The target is a bacterial stress-response A/B barrel domain-containing protein.

Target sequence: MFQILGAGMLVAATLLPAQAQQTTAAAERRFLHHVFFTLKRPGNAEDRAKLIAALQKLAATPTIRSYQIGQHAGTTRDVVQRGYDLSWTVAFDSPADQEAYQDHPIHLDFVRDNAALWSKVVVYDTVPAG

Starting binder: MEIDFVDEDGDRYRLRPKPPEPVGDGRELFVPVVLERPDGRRIRIYLFLEYDPDRPDDDSIVVARAFGLPPEVDEAFIRRVIRRLREAGVLPS

In silico complex, binder last:
């Protein structure tokens, strides 16, 4: 009967809780940047495809931890916001990393080349509540 | 390049424009501007200025787009920024 795995896992868990808590605390302090685009020409497939491709290039910005290019999920409750065509949800490690993303040449090129595609942009920036 | 700017309320900023870049078949200028307050807070404005290349001295340039602006940045504020950039030689006159 191998008892060392149980004791080793408990010791590793004990040693890891501080590092895992620091990693978890950094992830829990993660800055989320939620962007919702309304196309200038609603339903235009070419413009939609161009914006998706541009967001894929924007994803290369070094401070981005993770991202999703999304669309409306088709849910219909009256509290569900429906007034957008594409979403851009981005995670950063800190507010400073989001600031660096805004200043990055990849982001400036994205705005320069694609701002004509949208008529409206709505942004929700969030940090963990607790 | 840094340019001193004072808004209608007397608040001071450092303007840091990027060089204007022709876009939209040369009918617009793309001008990113960072405004920095003395406390280090930054405001980012992305100006798309429509202009007639046959009448470059016309001060009727229209701000086509600005988004994500804080409440203190309204249309009048942006017009004063554009005027200040013109006075500093950043924009075609």
């Amino acid at each position: 009967m191998f008892q060392i795995l149980g004791a080793g896992m408990l010791v590793a868990a004990t040693l890891l809780p501080a590092q895992a808590q620091q990693t978890t605390a950094a992830a829990e302090r993660r800055f989320l940047h939620h962007v919702f685009f309304t196309l200038k020409r609603p339903g235009n497939a070419e413009d939609r495809a161009k914006l998706i491709a541009a967001l894929q290039k924007l994803a290369a910005t070094p401070t981005i931890r993770s991202y999703q290019i999304g669309q409306h999920a088709g849910t219909t409750r009256d509290v569900v916001q429906r007034g957008y065509d594409l979403s851009w949800t981005v995670a950063f490690d800190s507010p400073a990393d989001q600031e660096a993303y805004q200043d990055h040449p990849i982001h400036l090129d994205f705005v320069r080349d694609n701002a004509a595609l949208w008529s409206k942009v709505v942004v929700y920036d969030t940090v963990p509540a607790g | 390049m840094e340019i001193d700017f004072v808004d209608e309320d007397g608040d001071r900023y450092r303007l840091r424009p990027k060089p204007p870049e022709p876009v939209g078949d040369g009918r617009e200028l793309f001008v990113p501007v960072v405004l920095e307050r003395p406390d280090g807070r930054r405001i980012r404005i992305y100006l798309f200025l429509e202009y007639d290349p046959d009448r470059p001295d016309d001060d009727s340039i229209v701000v086509a787009r600005a988004f994500g602006l804080p409440p203190e940045v309204d249309e009048a504020f942006i017009r004063r920024v554009i005027r200040r950039l013109r006075e500093a030689g950043v924009l075609p006159s």

Nothing here is measured at the bench: every structure and every outcome is a computed prediction.

## Round 1

The binder takes K18Y and G24N in loops and A64T in strand 6. Of the old residues, only K18 reaches the target, grazing its L108. Predicted affinity decreases, so the starting design remains the baseline. Y18 rests against target L108, but binder F48 loses target V111, which may contribute to the loss.

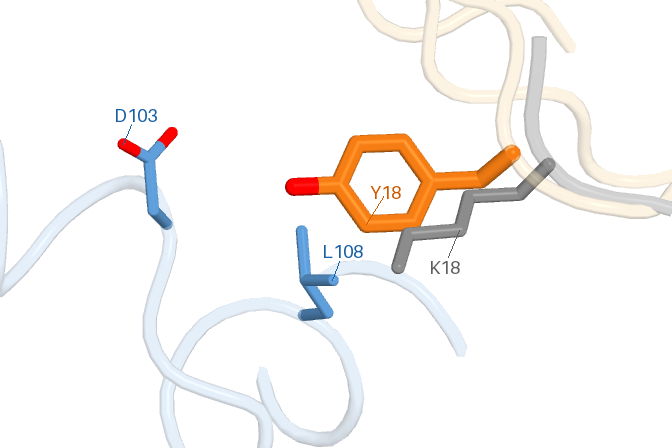
K18Y near target D103 and L108, with the old side chain gray, the new one orange and target residues blue. Here and below, any dashes link polar atoms that lie close in one sampled model; the text goes by what most predictions agree on, which may be fewer bonds.

## Round 2

V23I in strand 3 comes with R37A in strand 4. V23 lies against target R112, while R37 has no lasting target contact. The pair brings a predicted gain and enters the baseline. I23 still meets R112, perhaps covering its hydrocarbon stem better, though neither swap is tested alone. Binder Y46 loses target L108, and binder F48 loses target V111, so that contact appears dispensable.

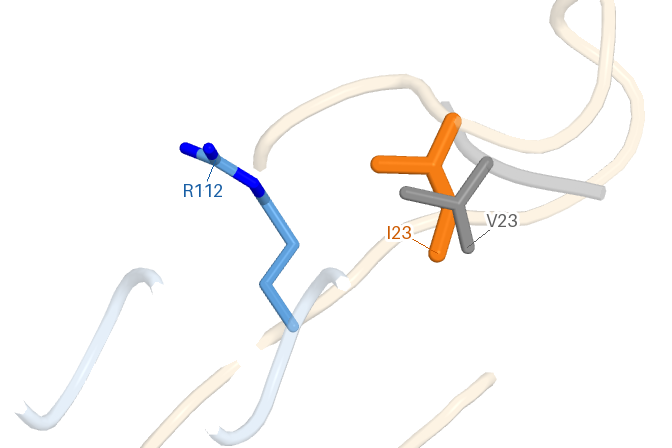
V23I beside target R112.

## Round 3

R42I replaces a strand 5 arginine salt-bridged to target E99, and R65M a strand 6 arginine that skims target A115 and A116. The swaps are predicted to be tolerated, but are not kept. I42 loses contact and M65 only brushes target V121, suggesting that this salt bridge adds little.

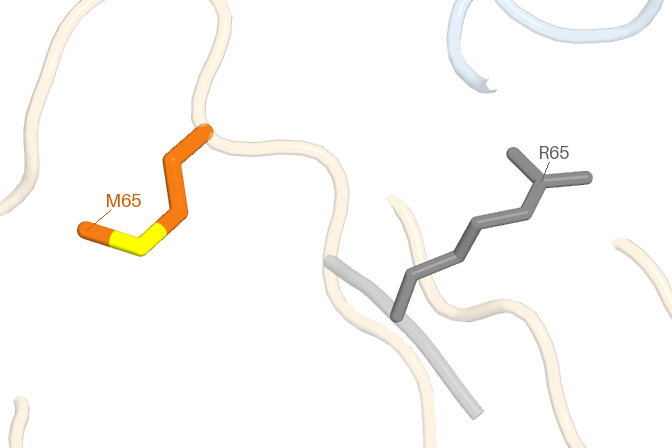
R65M, with the old binder laid onto the new pose and no target residue close enough to draw.

## Round 4

K18Q alters the loop residue resting on target L108. In strand 5, R44H replaces an arginine that salt-bridges target E99 and D103 and lies against Q102. A predicted loss follows, and the baseline stands. Q18 keeps L108, and H44 reaches the same partners as before, with hydrogen bonds replacing the salt bridges. A mostly neutral histidine may suit this acidic patch less well, even though binder R42 gains a bridge to D103.

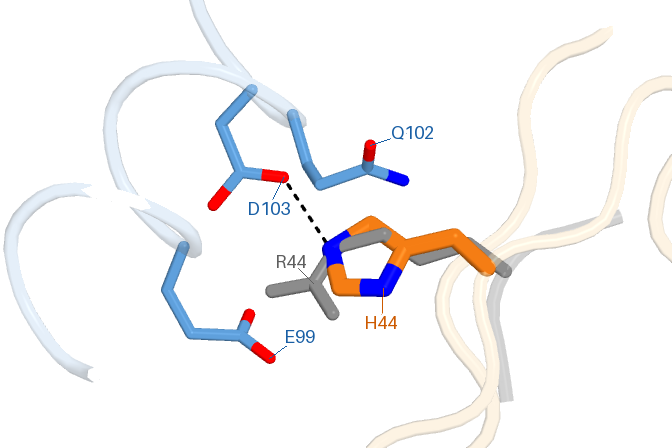
R44H with target E99, Q102 and D103.

## Round 5

Y46L and F48Y both fall in strand 5, where Y46 contacts target V111 and F48 sits against target R112 and A115. Predicted affinity decreases sharply, and both are dropped. The complex is too uncertain to read contacts from. Losing one ring or adding a hydroxyl to the other could spoil the fit against the target helix.

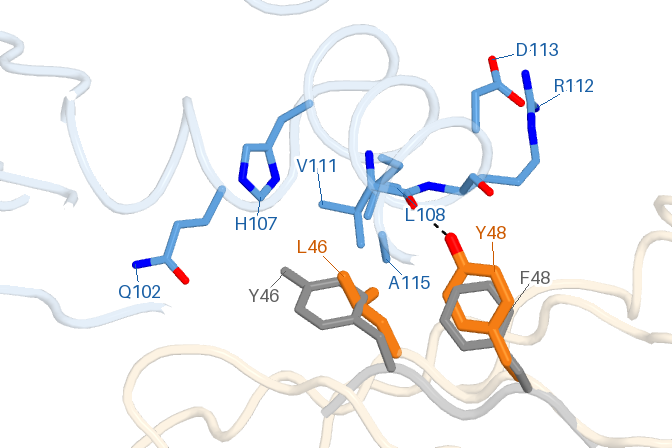
F48Y and Y46L with target Q102, H107, L108, V111, R112, D113 and A115.

## Round 6

I23R changes a contact with target R112, and F67P replaces a loop ring lying on target V111, W118 and V121. The pair is predicted to be damaging and is set aside. R23 stays against R112 and hydrogen-bonds to its backbone, while P67 retains only V121. Lost hydrophobic contact is a plausible cause, and binder E21 also nears the like charge of target D109.

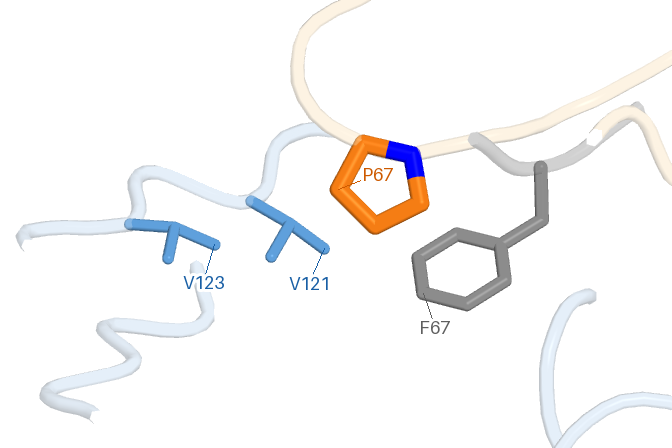
F67P with target V121 and V123, the old binder laid onto the new pose.

## Round 7

I23V restores the original valine beside target R112, while F48V shrinks the side chain on target R112 and A115. The predicted loss is large, leaving the baseline in place. No reliable binding arrangement emerges. Since the starting design accommodates V23, removal of the F48 ring is the likelier cause.

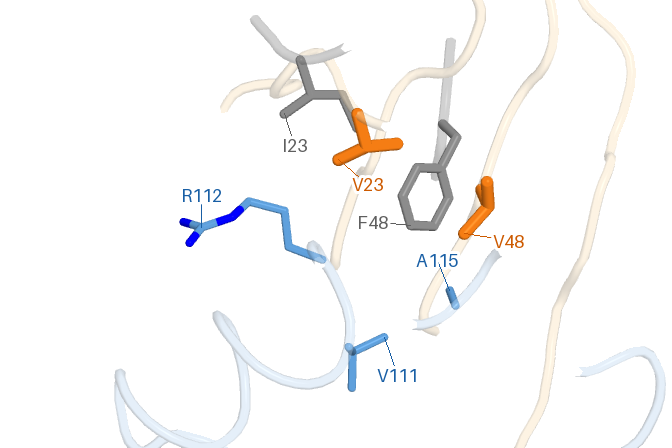
F48V and I23V with target V111, R112 and A115.

## Round 8

E21M replaces the strand 3 glutamate that lies along target R112 and salt-bridges it. F48L changes the ring on R112 and A115. Together they are predicted to be severely damaging and are discarded. The binder's placement is uncertain, but methionine cannot pair charges with arginine, and leucine may be a poor substitute for a flat ring.

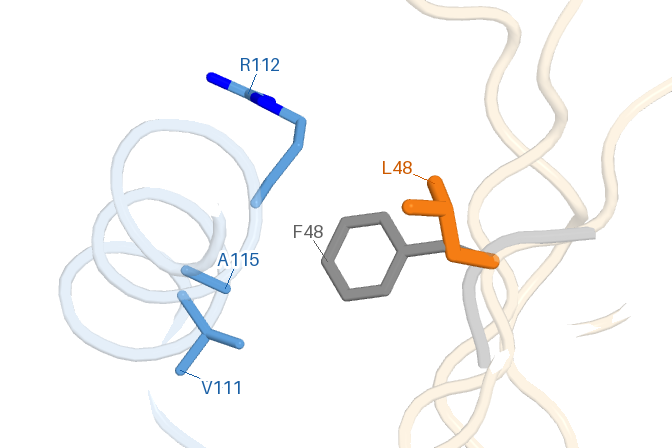
F48L with target V111, R112 and A115, the variant laid onto the earlier design's pose.

## Round 9

The swaps are I23K, R42E and F67W. On the target, I23 meets R112, R42 pairs with E99, and F67 covers V111, W118 and V121. Predicted affinity decreases steeply, so none is kept. The binder shifts: K23 still touches R112, E42 loses contact, W67 loses V111, and binder E21 no longer lies along R112. Like charges facing R112 and E99 could be responsible, as could tryptophan's bulk.

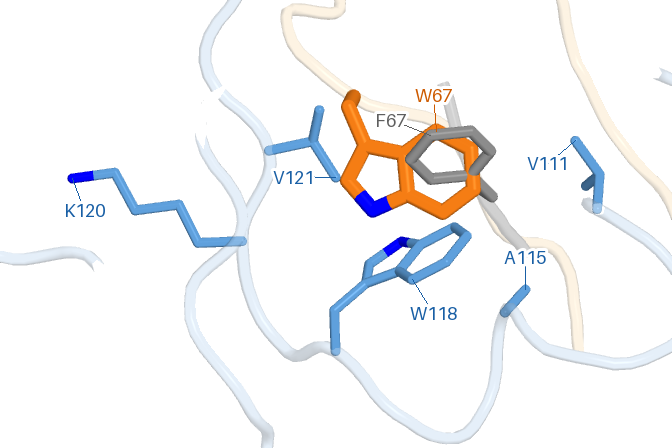
F67W with target V111, A115, W118, K120 and V121, the old binder laid onto the new pose.

## Round 10

E21Y and F48Y alter residues that hold target R112, and V34S changes a strand 4 residue grazing target D103. The result is a large predicted loss, and the baseline holds. With no dependable model of the complex, the lost salt bridge and the added hydroxyl at position 48 both remain suspects.

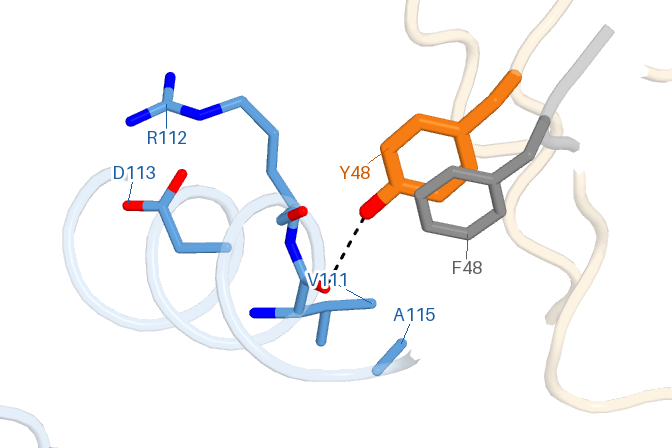
F48Y with target V111, R112, D113 and A115.

## Round 11

K18R, R65Y and F67Y come together. K18 rests on target L108, R65 skims target A115 and A116, and F67 covers target V111, W118 and V121. Predicted affinity is essentially unchanged, and the baseline stays. In a shifted pose, R18 keeps L108 and hydrogen-bonds to the target D103 backbone, Y65 settles on A115, and Y67 keeps only W118. The new contacts may offset those lost.

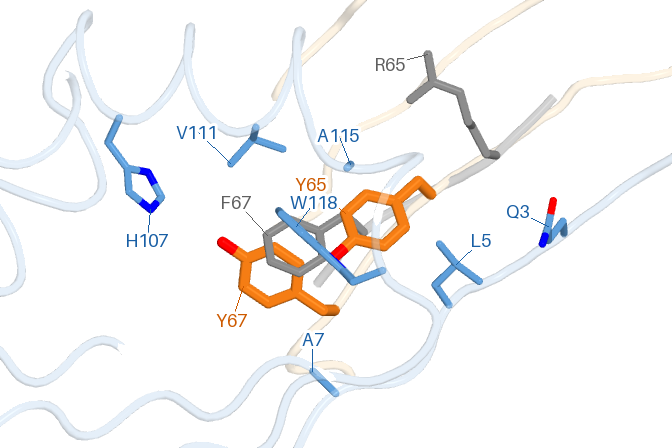
F67Y and R65Y with target Q3, L5, A7, H107, V111, A115 and W118, the old binder laid onto the new pose.

## Round 12

K18Y returns, now with P22L in strand 3 and G68E in a loop. Of the old residues, only K18 touches the target, at L108. The set is predicted to be advantageous and becomes the baseline. Y18 lies on L108, L22 and E68 make no lasting contact, and binder A66 gains a backbone hydrogen bond to target W118. That bond or tyrosine's broader surface may help. K18Y's opposite outcome in round 1 suggests that its companions matter.

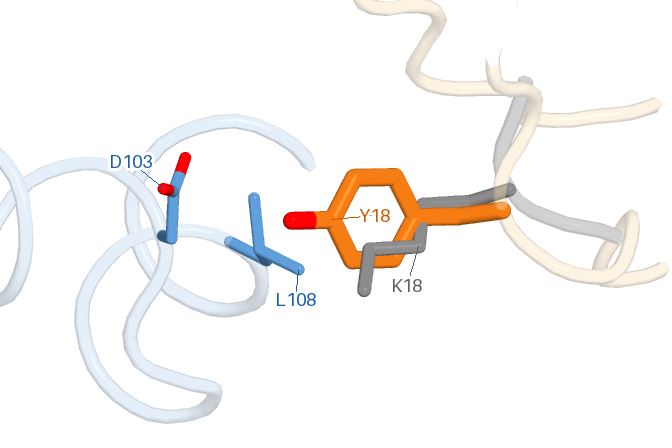
K18Y with target D103 and L108.

## Round 13

D7S in strand 1 joins A64T and R65L in strand 6. None of these positions steadily touches the target in the current baseline. Predicted affinity increases, and all three carry forward. The new residues make no lasting contact either, and binder R44 loses its bridge to target E99, so the contacts do not explain the gain.

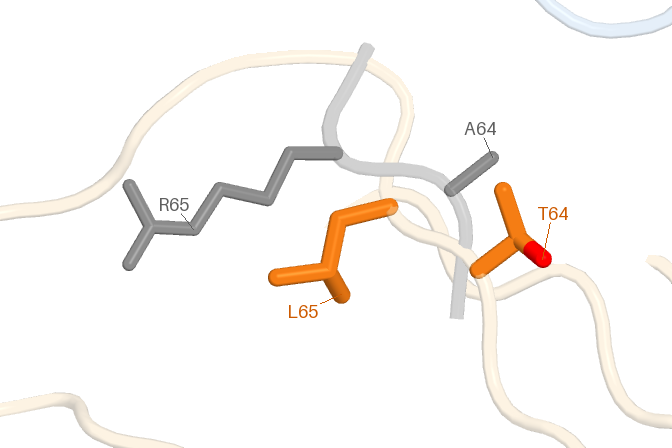
R65L and A64T, with no target residue close enough to draw.

## Round 14

R44F replaces the arginine at target Q102 and D103. F48Y and F67Y add hydroxyls to the rings on target R112 and A115 and on target V111, W118 and V121, respectively. A large predicted loss rules the set out. The binder moves, and F44 keeps Q102 without the D103 salt bridge. Both tyrosines retain their partners, and Y48 hydrogen-bonds to the backbone of V111 and R112. Those bonds apparently cannot repay the lost charge pair or the displacement.

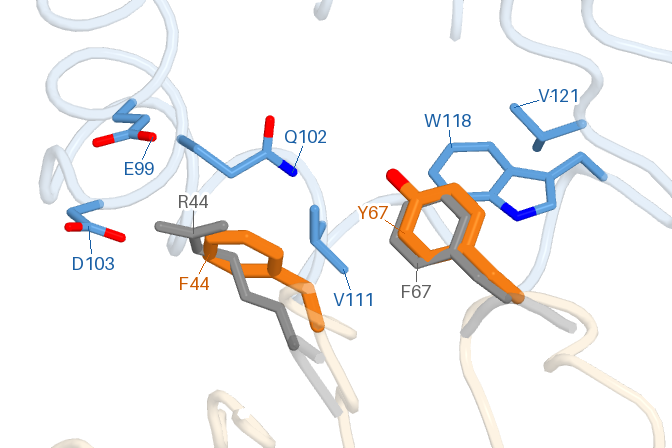
F67Y and R44F with target E99, Q102, D103, V111, W118 and V121.

## Round 15

E21D shortens the acid paired with target R112, P32G changes a strand 4 residue brushing target L108, and Y46V removes a ring from target V111. Predicted affinity decreases greatly, and the baseline is retained. In a shifted pose, D21 keeps the salt bridge but stops lying along R112, G32 has no contact, and V46 scarcely reaches V111. The shorter side chains probably give up useful packing, and glycine may loosen the strand.

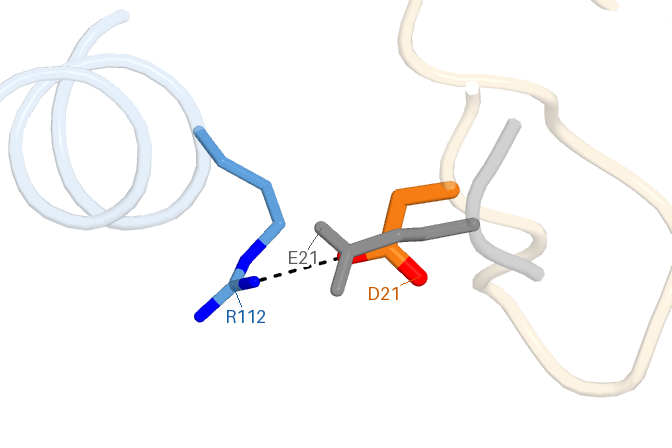
E21D beside target R112.

## Round 16

F48W enlarges the ring on target R112 and A115, while F77H changes a helix 1 residue with no lasting target contact. The pair is predicted to be highly damaging and is left out. W48 only grazes R112, and H77 stays off the target. Tryptophan may fit poorly here, though H77 could also disturb the binder's fold.

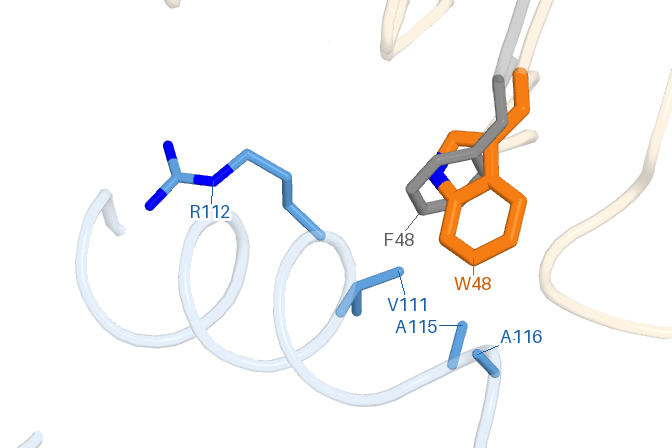
F48W with target V111, R112, A115 and A116.

## Round 17

F30L replaces the strand 4 ring on target V111 and R112, and F67V the loop ring on target V111, W118 and V121. Neither survives the large predicted loss that follows. The binder cannot be placed with confidence, possibly because both swaps remove aromatic surface around V111.

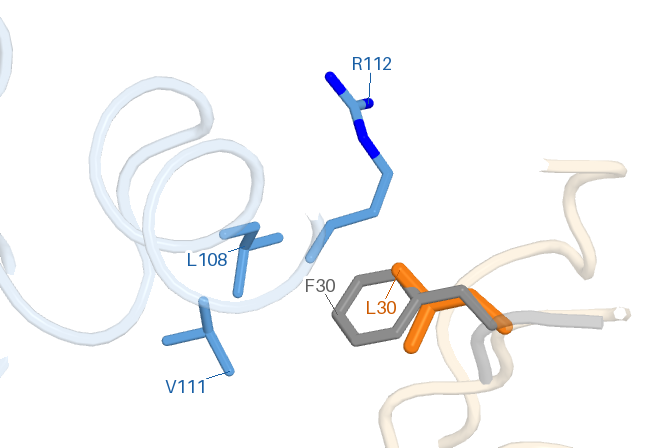
F30L with target L108, V111 and R112, the variant laid onto the earlier design's pose.

## Round 18

F48W is now combined with V34I and, in strand 2, R16F. F48 sits on target R112 and A115, V34 grazes target D103, and R16 has no lasting contact. Predicted affinity decreases sharply, so the baseline stays. F16 remains off the target, I34 still grazes D103, and W48 meets target V111, R112 and A115. However, binder F30 loses V111 and binder R42 loses its bridge to target E99. The larger ring may gain contact at its neighbors' expense.

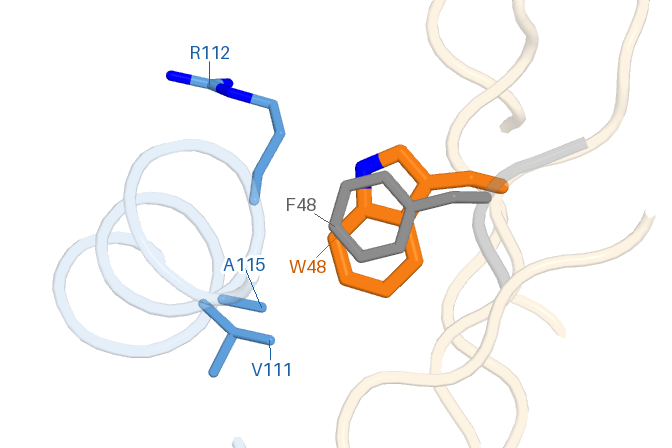
F48W with target V111, R112 and A115.

## The resulting design

The best design is the round 13 baseline, a large predicted gain over the start, with a confidently modelled interface. It carries D7S, K18Y, P22L, V23I, R37A, A64T, R65L and G68E.

Final binder: MEIDFVSEDGDRYRLRPYPPELIGDGRELFVPVVLEAPDGRRIRIYLFLEYDPDRPDDDSIVVTLAFELPPEVDEAFIRRVIRRLREAGVLPS

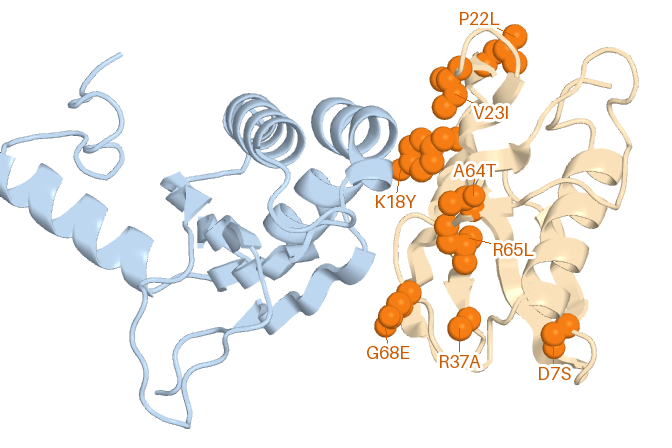
The final complex, with the target pale blue, the binder pale orange and side chains that differ from the start as orange spheres.

## What the predictions favor

The predictions favor an aromatic sheet face against the target helix bearing V111, R112 and A115, supplied by binder F30, Y46 and F48. Phenylalanine at 48 has the most support: every variant with tyrosine, tryptophan, leucine or valine there shows a large predicted loss, though always alongside other swaps. Binder F67 extends the hydrophobic contact to target W118 and V121, beside the backbone hydrogen bond from binder A66. Tyrosine at 67 is tolerated in one combination.

Target R112 appears best served by a full-length glutamate at binder position 21 and a branched hydrophobic residue, isoleucine, at 23. Arginine at 44 suits target D103, while the bridge from binder R42 to target E99 seems optional. Binder Y18 covers target L108 and hydrogen-bonds to D103 in the final model, although arginine is also tolerated there.

The predictions argue against shrinking or enlarging the central rings, placing positive charge at 23, and removing the charge at 21 or 44. Extra hydrogen bonds do not appear to rescue designs that give up this packing or these charge pairs.